# Designing a minibinder for a polyketide synthesis cyclase

The binder covers a stretch of β-sheet on its target, a polyketide synthesis cyclase. This surface offers exposed backbone for strand pairing, a patch of phenylalanines and leucines, and charged side chains around the rim.

Target sequence: MNPADADAVAETFAESDAGELPGIVGVTRRELFEFHGLYFHLIDAPADIAPTVSDVRGHPLFVDVNTKLEKFITAYEPATWRGPRDAMARSFYHWSAG

Starting binder, 80 residues: SLRRHVQLTINRDGKQFSLYLDLPEGIYPKVSVVDDDDDDDDLIIILAFFDENGRLVGAALFRIDKNGNVLYEEIIFFPQ

In silico complex, binder last:
Amino acid sequence: MNPADADAVAETFAESDAGELPGIVGVTRRELFEFHGLYFHLIDAPADIAPTVSDVRGHPLFVDVNTKLEKFITAYEPATWRGPRDAMARSFYHWSAG
Amino acid sequence: SLRRHVQLTINRDGKQFSLYLDLPEGIYPKVSVVDDDDDDDDLIIILAFFDENGRLVGAALFRIDKNGNVLYEEIIFFPQ
């Protein structure tokens, strides 16, 4: 992920997380981190969501959010991540159910 | 009963890998990246575990090769 796209990614998730999709998938918390082009997506759930994600792959809300994110998440190579050791990744989005 | 399934998905060089943890409630991980000196393209991730008061209560360390294979993992919680 290009670090300059962090706000766009955060806005995309904020819109999706305000809707019904997290409840459909079973996600209760989301946090996004960035580190020199690396992208980290942390989720909490009461159960492993892999089976549920497989079942909802065709759901319009699931398709919509993933289509919007595709260009930001898959295409960036970090040139500068060989920086200082033990650096903490930047948290740039946080959401919780309820 | 008060356990969470935590999934961390990492996007690196157009590839996507996932790590999975089972954590108690009230534990909040933060991501750190460690650069080792060898040129093997391994990624070293430290998840620092914080409680609701911001205290460091544990950590997980993962070493991941360029293909997403977990070469090493260790999870520890500090006493008290």
């Amino acid at each position: 992920m290009n670090p300059a796209d962090a706000d766009a990614v955060a806005e995309t998730f904020a819109e999706s997380d305000a809707g019904e999709l997290p409840g459909i998938v079973g996600v209760t918390r989301r946090e996004l981190f960035e580190f020199h082009g690396l992208y980290f997506h942390l989720i909490d759930a009461p159960a492993d969501i892999a089976p549920t994600v497989s079942d909802v792959r065709g759901h319009p809300l699931f398709v919509d959010v993933n289509t919007k994110l595709e260009k930001f998440i898959t295409a960036y190579e970090p040139a500068t991540w060989r920086g200082p050791r033990d650096a903490m990744a930047r948290s740039f989005y946080h959401w919780s159910a309820g | 009963s008060l356990r969470r399934h935590v999934q961390l998905t990492i996007n690196r060089d157009g590839k996507q890998f996932s790590l999975y943890l089972d954590l108690p409630e009230g534990i909040y991980p933060k991501v750190s990246v460690v650069d080792d000196d060898d040129d093997d393209d391994d990624l070293i991730i430290i998840l620092a575990f914080f409680d609701e008061n911001g205290r460091l209560v544990g950590a997980a360390l993962f070493r991941i090769d360029k293909n997403g294979n977990v070469l090493y993992e260790e999870i520890i919680f500090f006493p008290q």

The binder's first strand pairs with the target between Tyr39 and Ala45, and its third strand pairs between Asp86 and Ala89. All structures and binding effects here are computed estimates, untested by experiment. Each mutant alters the binder and is compared with the reference, the best design so far.

## Val31Thr + Ile45Gln

What happens when two hydrophobic strand residues become polar? The result is a large predicted loss. Val31 lies against target Phe33, Phe40 and Ala89, and Ile45 also meets Phe40. The mutant has no reliably modeled binding position. Polar groups probably suit this oily patch poorly, although the two effects cannot be separated.

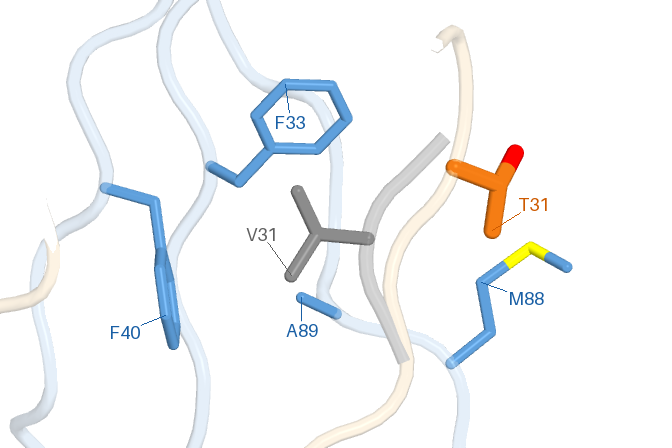
Val31Thr, overlaid on the earlier design's position near target Phe33, Phe40, Met88 and Ala89, with the old side chain gray, the new one orange and target residues blue. Dashes in these pictures mark polar contacts in a single prediction; only those that persist from model to model count as bonds in the text.

## His5Phe + Asp13Arg + Ser32Lys + Ile44Val

How do these scattered mutations fare together? They bring a large predicted gain and become the reference. Phe5 keeps the histidine's backbone hydrogen bond to target Ala45 and its contacts with Ala47 and Asp48. Lys32 rests against target Met88, which serine only grazed. Loop residue 13 stays marginal, and residue 44 has no lasting target contact. A more hydrophobic ring and the lysine's longer reach may help, but no single mutation can be credited.

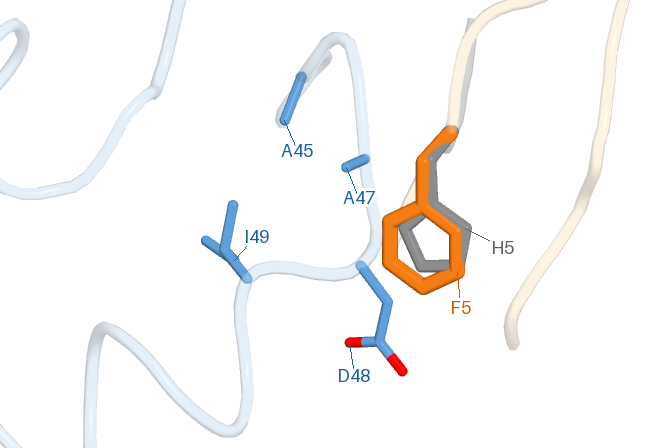
His5Phe beside target Ala45, Ala47, Asp48 and Ile49.

## Leu56Asp + Ala59Tyr

What about a pair in the fifth strand and the loop before it? The predicted effect is positive, and both are carried forward. Neither position steadily touches the target before or after, so the contacts leave the gain unexplained.

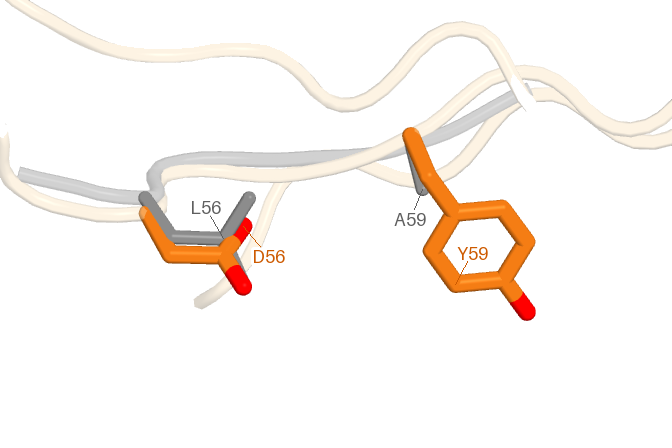
Leu56Asp + Ala59Tyr, with no target residue near enough to draw.

## Ala48Pro

How does the fourth strand respond to proline? Predicted binding is essentially unchanged, and alanine stays. Ala48 has no persistent target contact, while proline merely brushes target Met88.

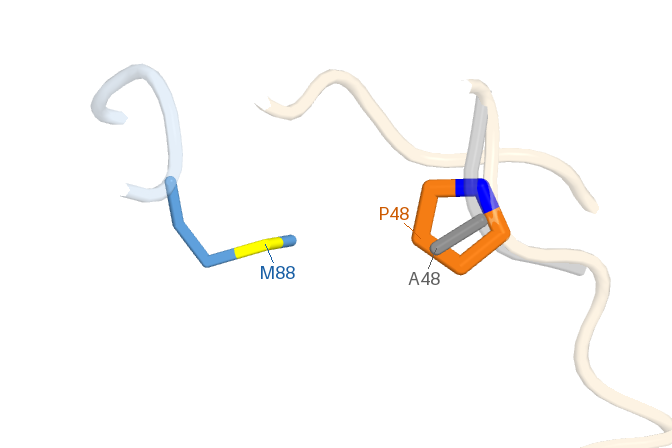
Ala48Pro near target Met88.

## Leu8Tyr + Ile45Val

What comes of enlarging one side chain and shortening another? This mutant is a much poorer predicted binder. Leu8 touches target Phe40 and Leu42, whereas tyrosine keeps only Phe40. Residue 45 still meets Phe40. Binder Arg12 picks up target Pro78, but Gln7 loses its side-chain contact with target Ile43 and Asn11 lets go of target Tyr39, suggesting disturbed strand pairing.

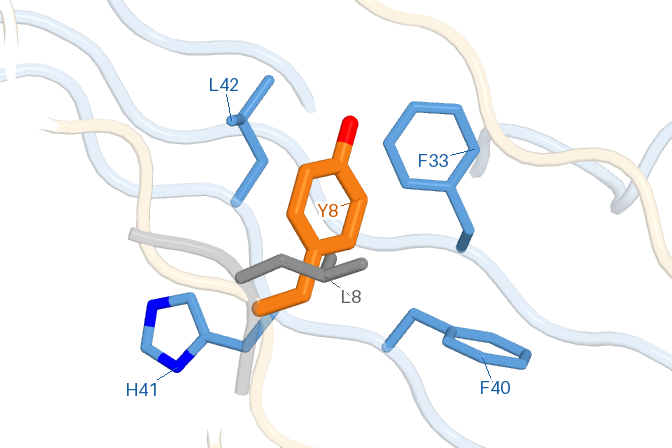
Leu8Tyr among target Phe33, Phe40, His41 and Leu42.

## Leu8Tyr

And the tyrosine alone? It is computed to be unfavorable, though less so than the pair. The ring trades target Phe40 for Phe33 while retaining Leu42. Binder Val33 loses target Leu38, and Arg13 gains target Glu77. Leucine seems to fit this space better, and the comparison suggests that Ile45Val adds a cost alongside tyrosine.

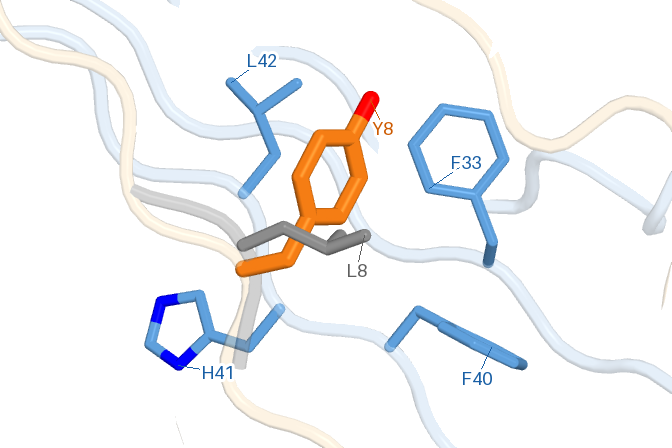
Leu8Tyr with target Phe33, Phe40, His41 and Leu42.

## Asn11Gly

What does removing this first-strand side chain do? It causes a large predicted loss. Glycine preserves the backbone hydrogen bond to target Tyr39 but gives up asparagine's packing against Tyr39 and Ile73, although binder Gln16 now reaches Ile73. Lost packing and glycine's flexibility may both weaken the strand.

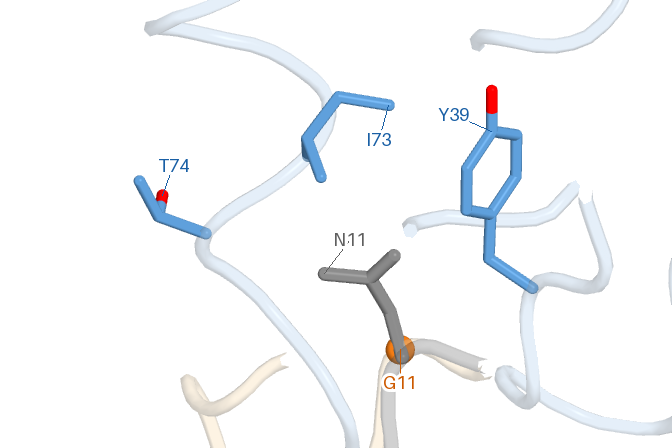
Asn11Gly near target Tyr39, Ile73 and Thr74.

## Leu8Ala + Asn11Arg + Lys32Glu + Asp36Gln

What if the first and third strands change together? The predicted effect is strongly negative. Ala8 no longer reaches target Phe40 or Leu42, and Arg11 leaves target Tyr39 and Ile73, just skimming Thr74. Lys32 forms a salt bridge with target Asp86 in the current reference, so glutamate substitutes like charges for opposite ones. Gln36 gains contact with target Thr80. Any of the first three changes could plausibly contribute to the loss.

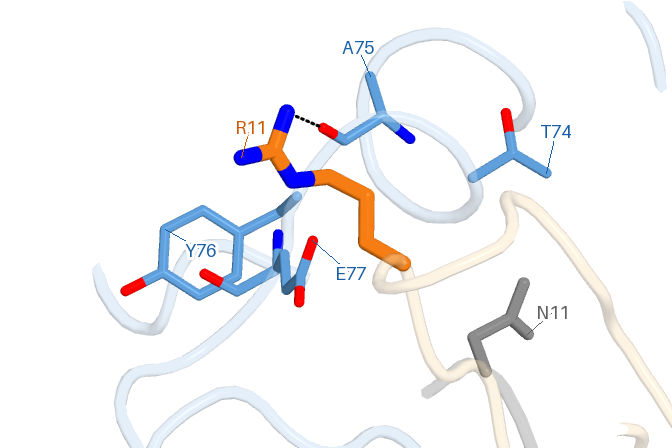
Asn11Arg near target Thr74, Ala75, Tyr76 and Glu77, with the old binder overlaid on the new position.

## Asn11Asp + Val34Leu + Asp38Asn + Ile45Val

Where does a set of chemically similar replacements lead? It leads to a predicted loss. Asp11 retains asparagine's contacts, Val45 still meets target Phe40, and Leu34 sits closer against target Arg85 and Asp86. Residue 38 loses a faint contact with target Arg82, and binder Val33 again loses target Leu38. These modest shifts identify no clear cause.

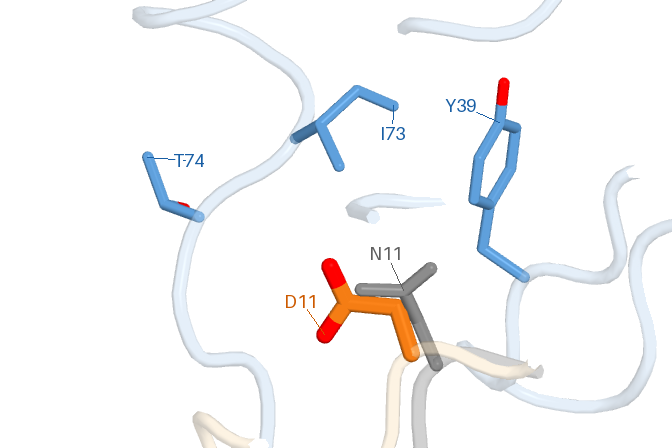
Asn11Asp beside target Tyr39, Ile73 and Thr74.

## Asp35Lys

How does reversing a third-strand charge play out? The change is computed to be unfavorable. Both side chains only lightly touch target Arg85. Charges act over a distance, however, so a negative residue probably suits this positive neighbor better.

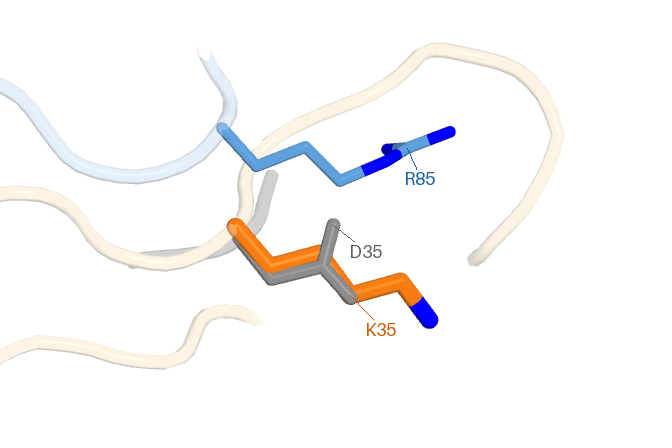
Asp35Lys near target Arg85.

## Tyr28Asn

What follows when a ring gives way to a small amide? The mutant is a poorer predicted binder. Tyrosine lies against target Arg29, while asparagine hydrogen-bonds to it. A broad aromatic face may be worth more here than a hydrogen bond that competes with water.

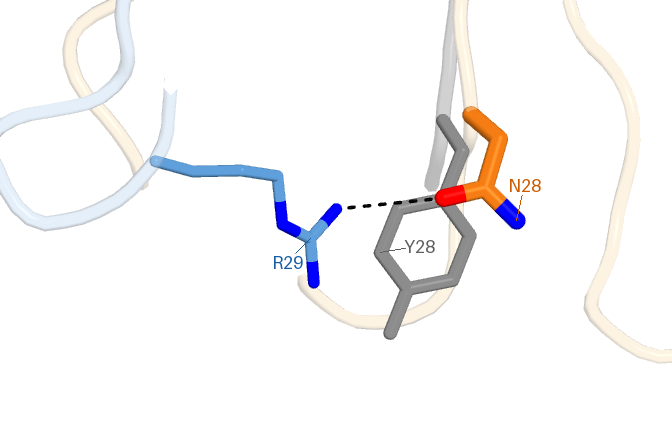
Tyr28Asn beside target Arg29.

## Arg13Asp + Val33Ser

How does an acidic loop residue combine with a third-strand serine? Together they give a large predicted loss. Val33 nestles against target Phe35, Leu38 and Phe40 and makes backbone hydrogen bonds to Asp86 and Ala87. Serine retains only a glancing contact with Ala87. Binder Val34 takes over Phe35 and Phe40, and Lys32 loses its salt bridge, suggesting that the strand slips. Residue 13 remains peripheral, making serine the likelier, though unisolated, cause.

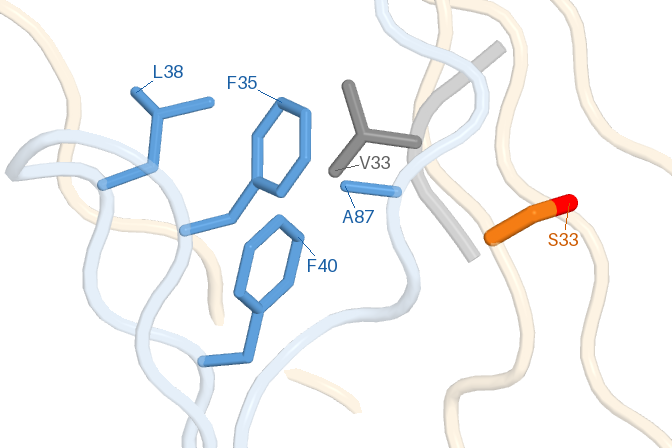
Val33Ser with target Phe35, Leu38, Phe40 and Ala87.

## Val6Ala + Ile10Met + Arg13His + Leu43Ile

What about reshaping several hydrophobic side chains and adding a loop histidine? The predicted effect is negative. Ala6 only grazes target Leu42, which valine presses against. Met10 keeps target Phe40, His13 meets target Pro78, and residue 43 stays marginal. Binder Asn11 also detaches from target Tyr39, so a looser first strand may be responsible.

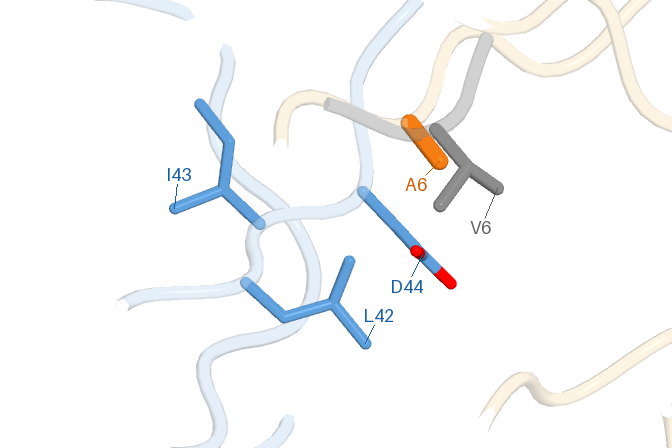
Val6Ala near target Leu42, Ile43 and Asp44.

## Leu8Tyr + Arg12Ile + Arg13Ala + Asp38Arg

How does tyrosine at position 8 behave in different company? This combination is computed to be highly unfavorable. Tyr8 keeps target Leu42 but loses Phe40. Residue 12 moves from target Leu38 to Tyr76, and binder Asn11 switches its backbone hydrogen bond from target Tyr39 to Tyr76. Residues 13 and 38 contribute little direct contact. The end of the first strand appears displaced, and its new contacts do not seem to compensate.

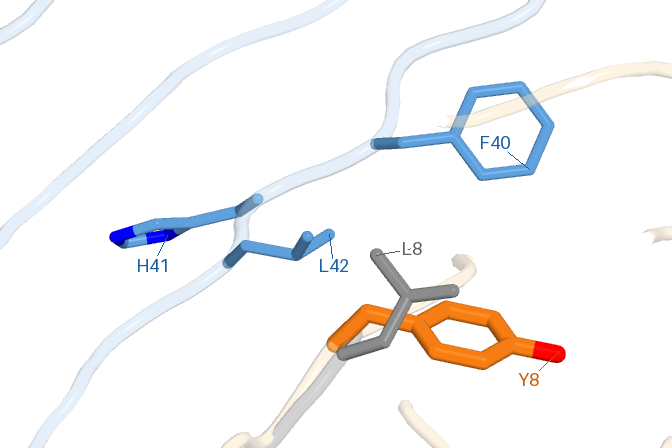
Leu8Tyr beside target Phe40, His41 and Leu42.

## Thr9Phe

What does a ring at position 9 bring? It brings a predicted loss. Phenylalanine keeps the backbone hydrogen bond to target His41 and adds packing against His41 and Ile43. Binder Lys30 draws closer to target Glu31, while Arg4 loses packing against target Asp44. The contacts do not clearly explain the result.

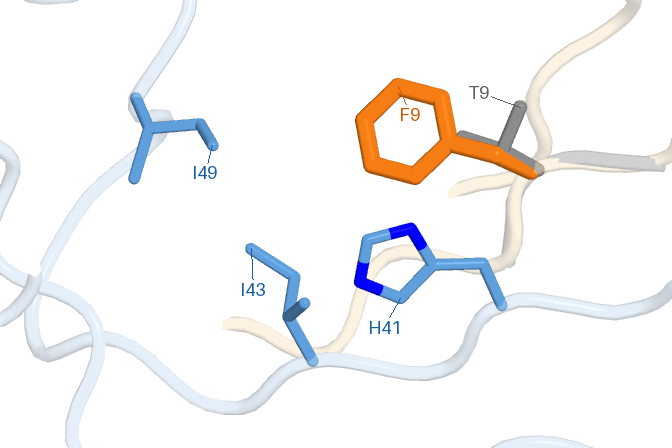
Thr9Phe near target His41, Ile43 and Ile49.

## Tyr20Lys

What happens with lysine on the second strand? A large predicted gain makes this mutant the new reference. Tyrosine has no consistent target contact, whereas lysine reaches target Asp48 and forms a salt bridge. Binder Val34 also gains a backbone hydrogen bond to target Asp86. The long, positive side chain probably helps by engaging an acid on the rim.

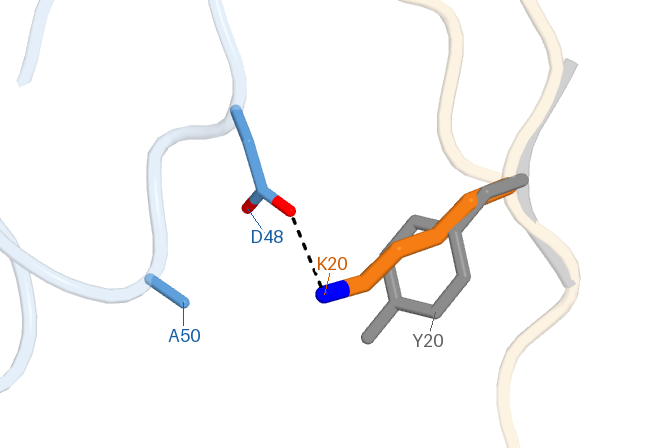
Tyr20Lys near target Asp48 and Ala50.

## The resulting design

The best design carries His5Phe + Asp13Arg + Tyr20Lys + Ser32Lys + Ile44Val + Leu56Asp + Ala59Tyr. It is a much better predicted binder than the start, with a confidently modeled interface.

Final sequence: SLRRFVQLTINRRGKQFSLKLDLPEGIYPKVKVVDDDDDDDDLVIILAFFDENGRDVGYALFRIDKNGNVLYEEIIFFPQ

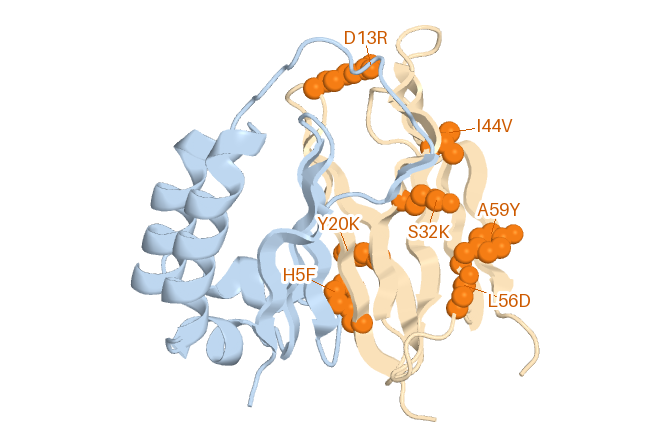
The final complex, with the target pale blue, the binder pale orange and side chains that differ from the start as orange spheres.

## What the predictions favor

The predictions favor two paired binder strands enclosing the hydrophobic patch around target Phe40 and Leu42. Binder Val6, Leu8, Ile10, Val31, Val33 and Ile45 cover it with medium-sized aliphatic side chains. Leucine is preferred to tyrosine at position 8, while evidence for the others comes from combined mutations. Binder Asn11 supplies a compact side chain against target Tyr39 and Ile73, and Tyr28 offers an aromatic face to target Arg29.

At the rim, the models favor complementary charges: binder Lys20 with target Asp48, and binder Asp35 with target Arg85. Binder Arg4 and Lys32 likewise pair with target Asp44 and Asp86, although their individual value is untested.

The predictions argue against small or polar replacements over the hydrophobic patch, tyrosine at binder position 8, phenylalanine at 9, glycine at 11, and like charges facing across the interface.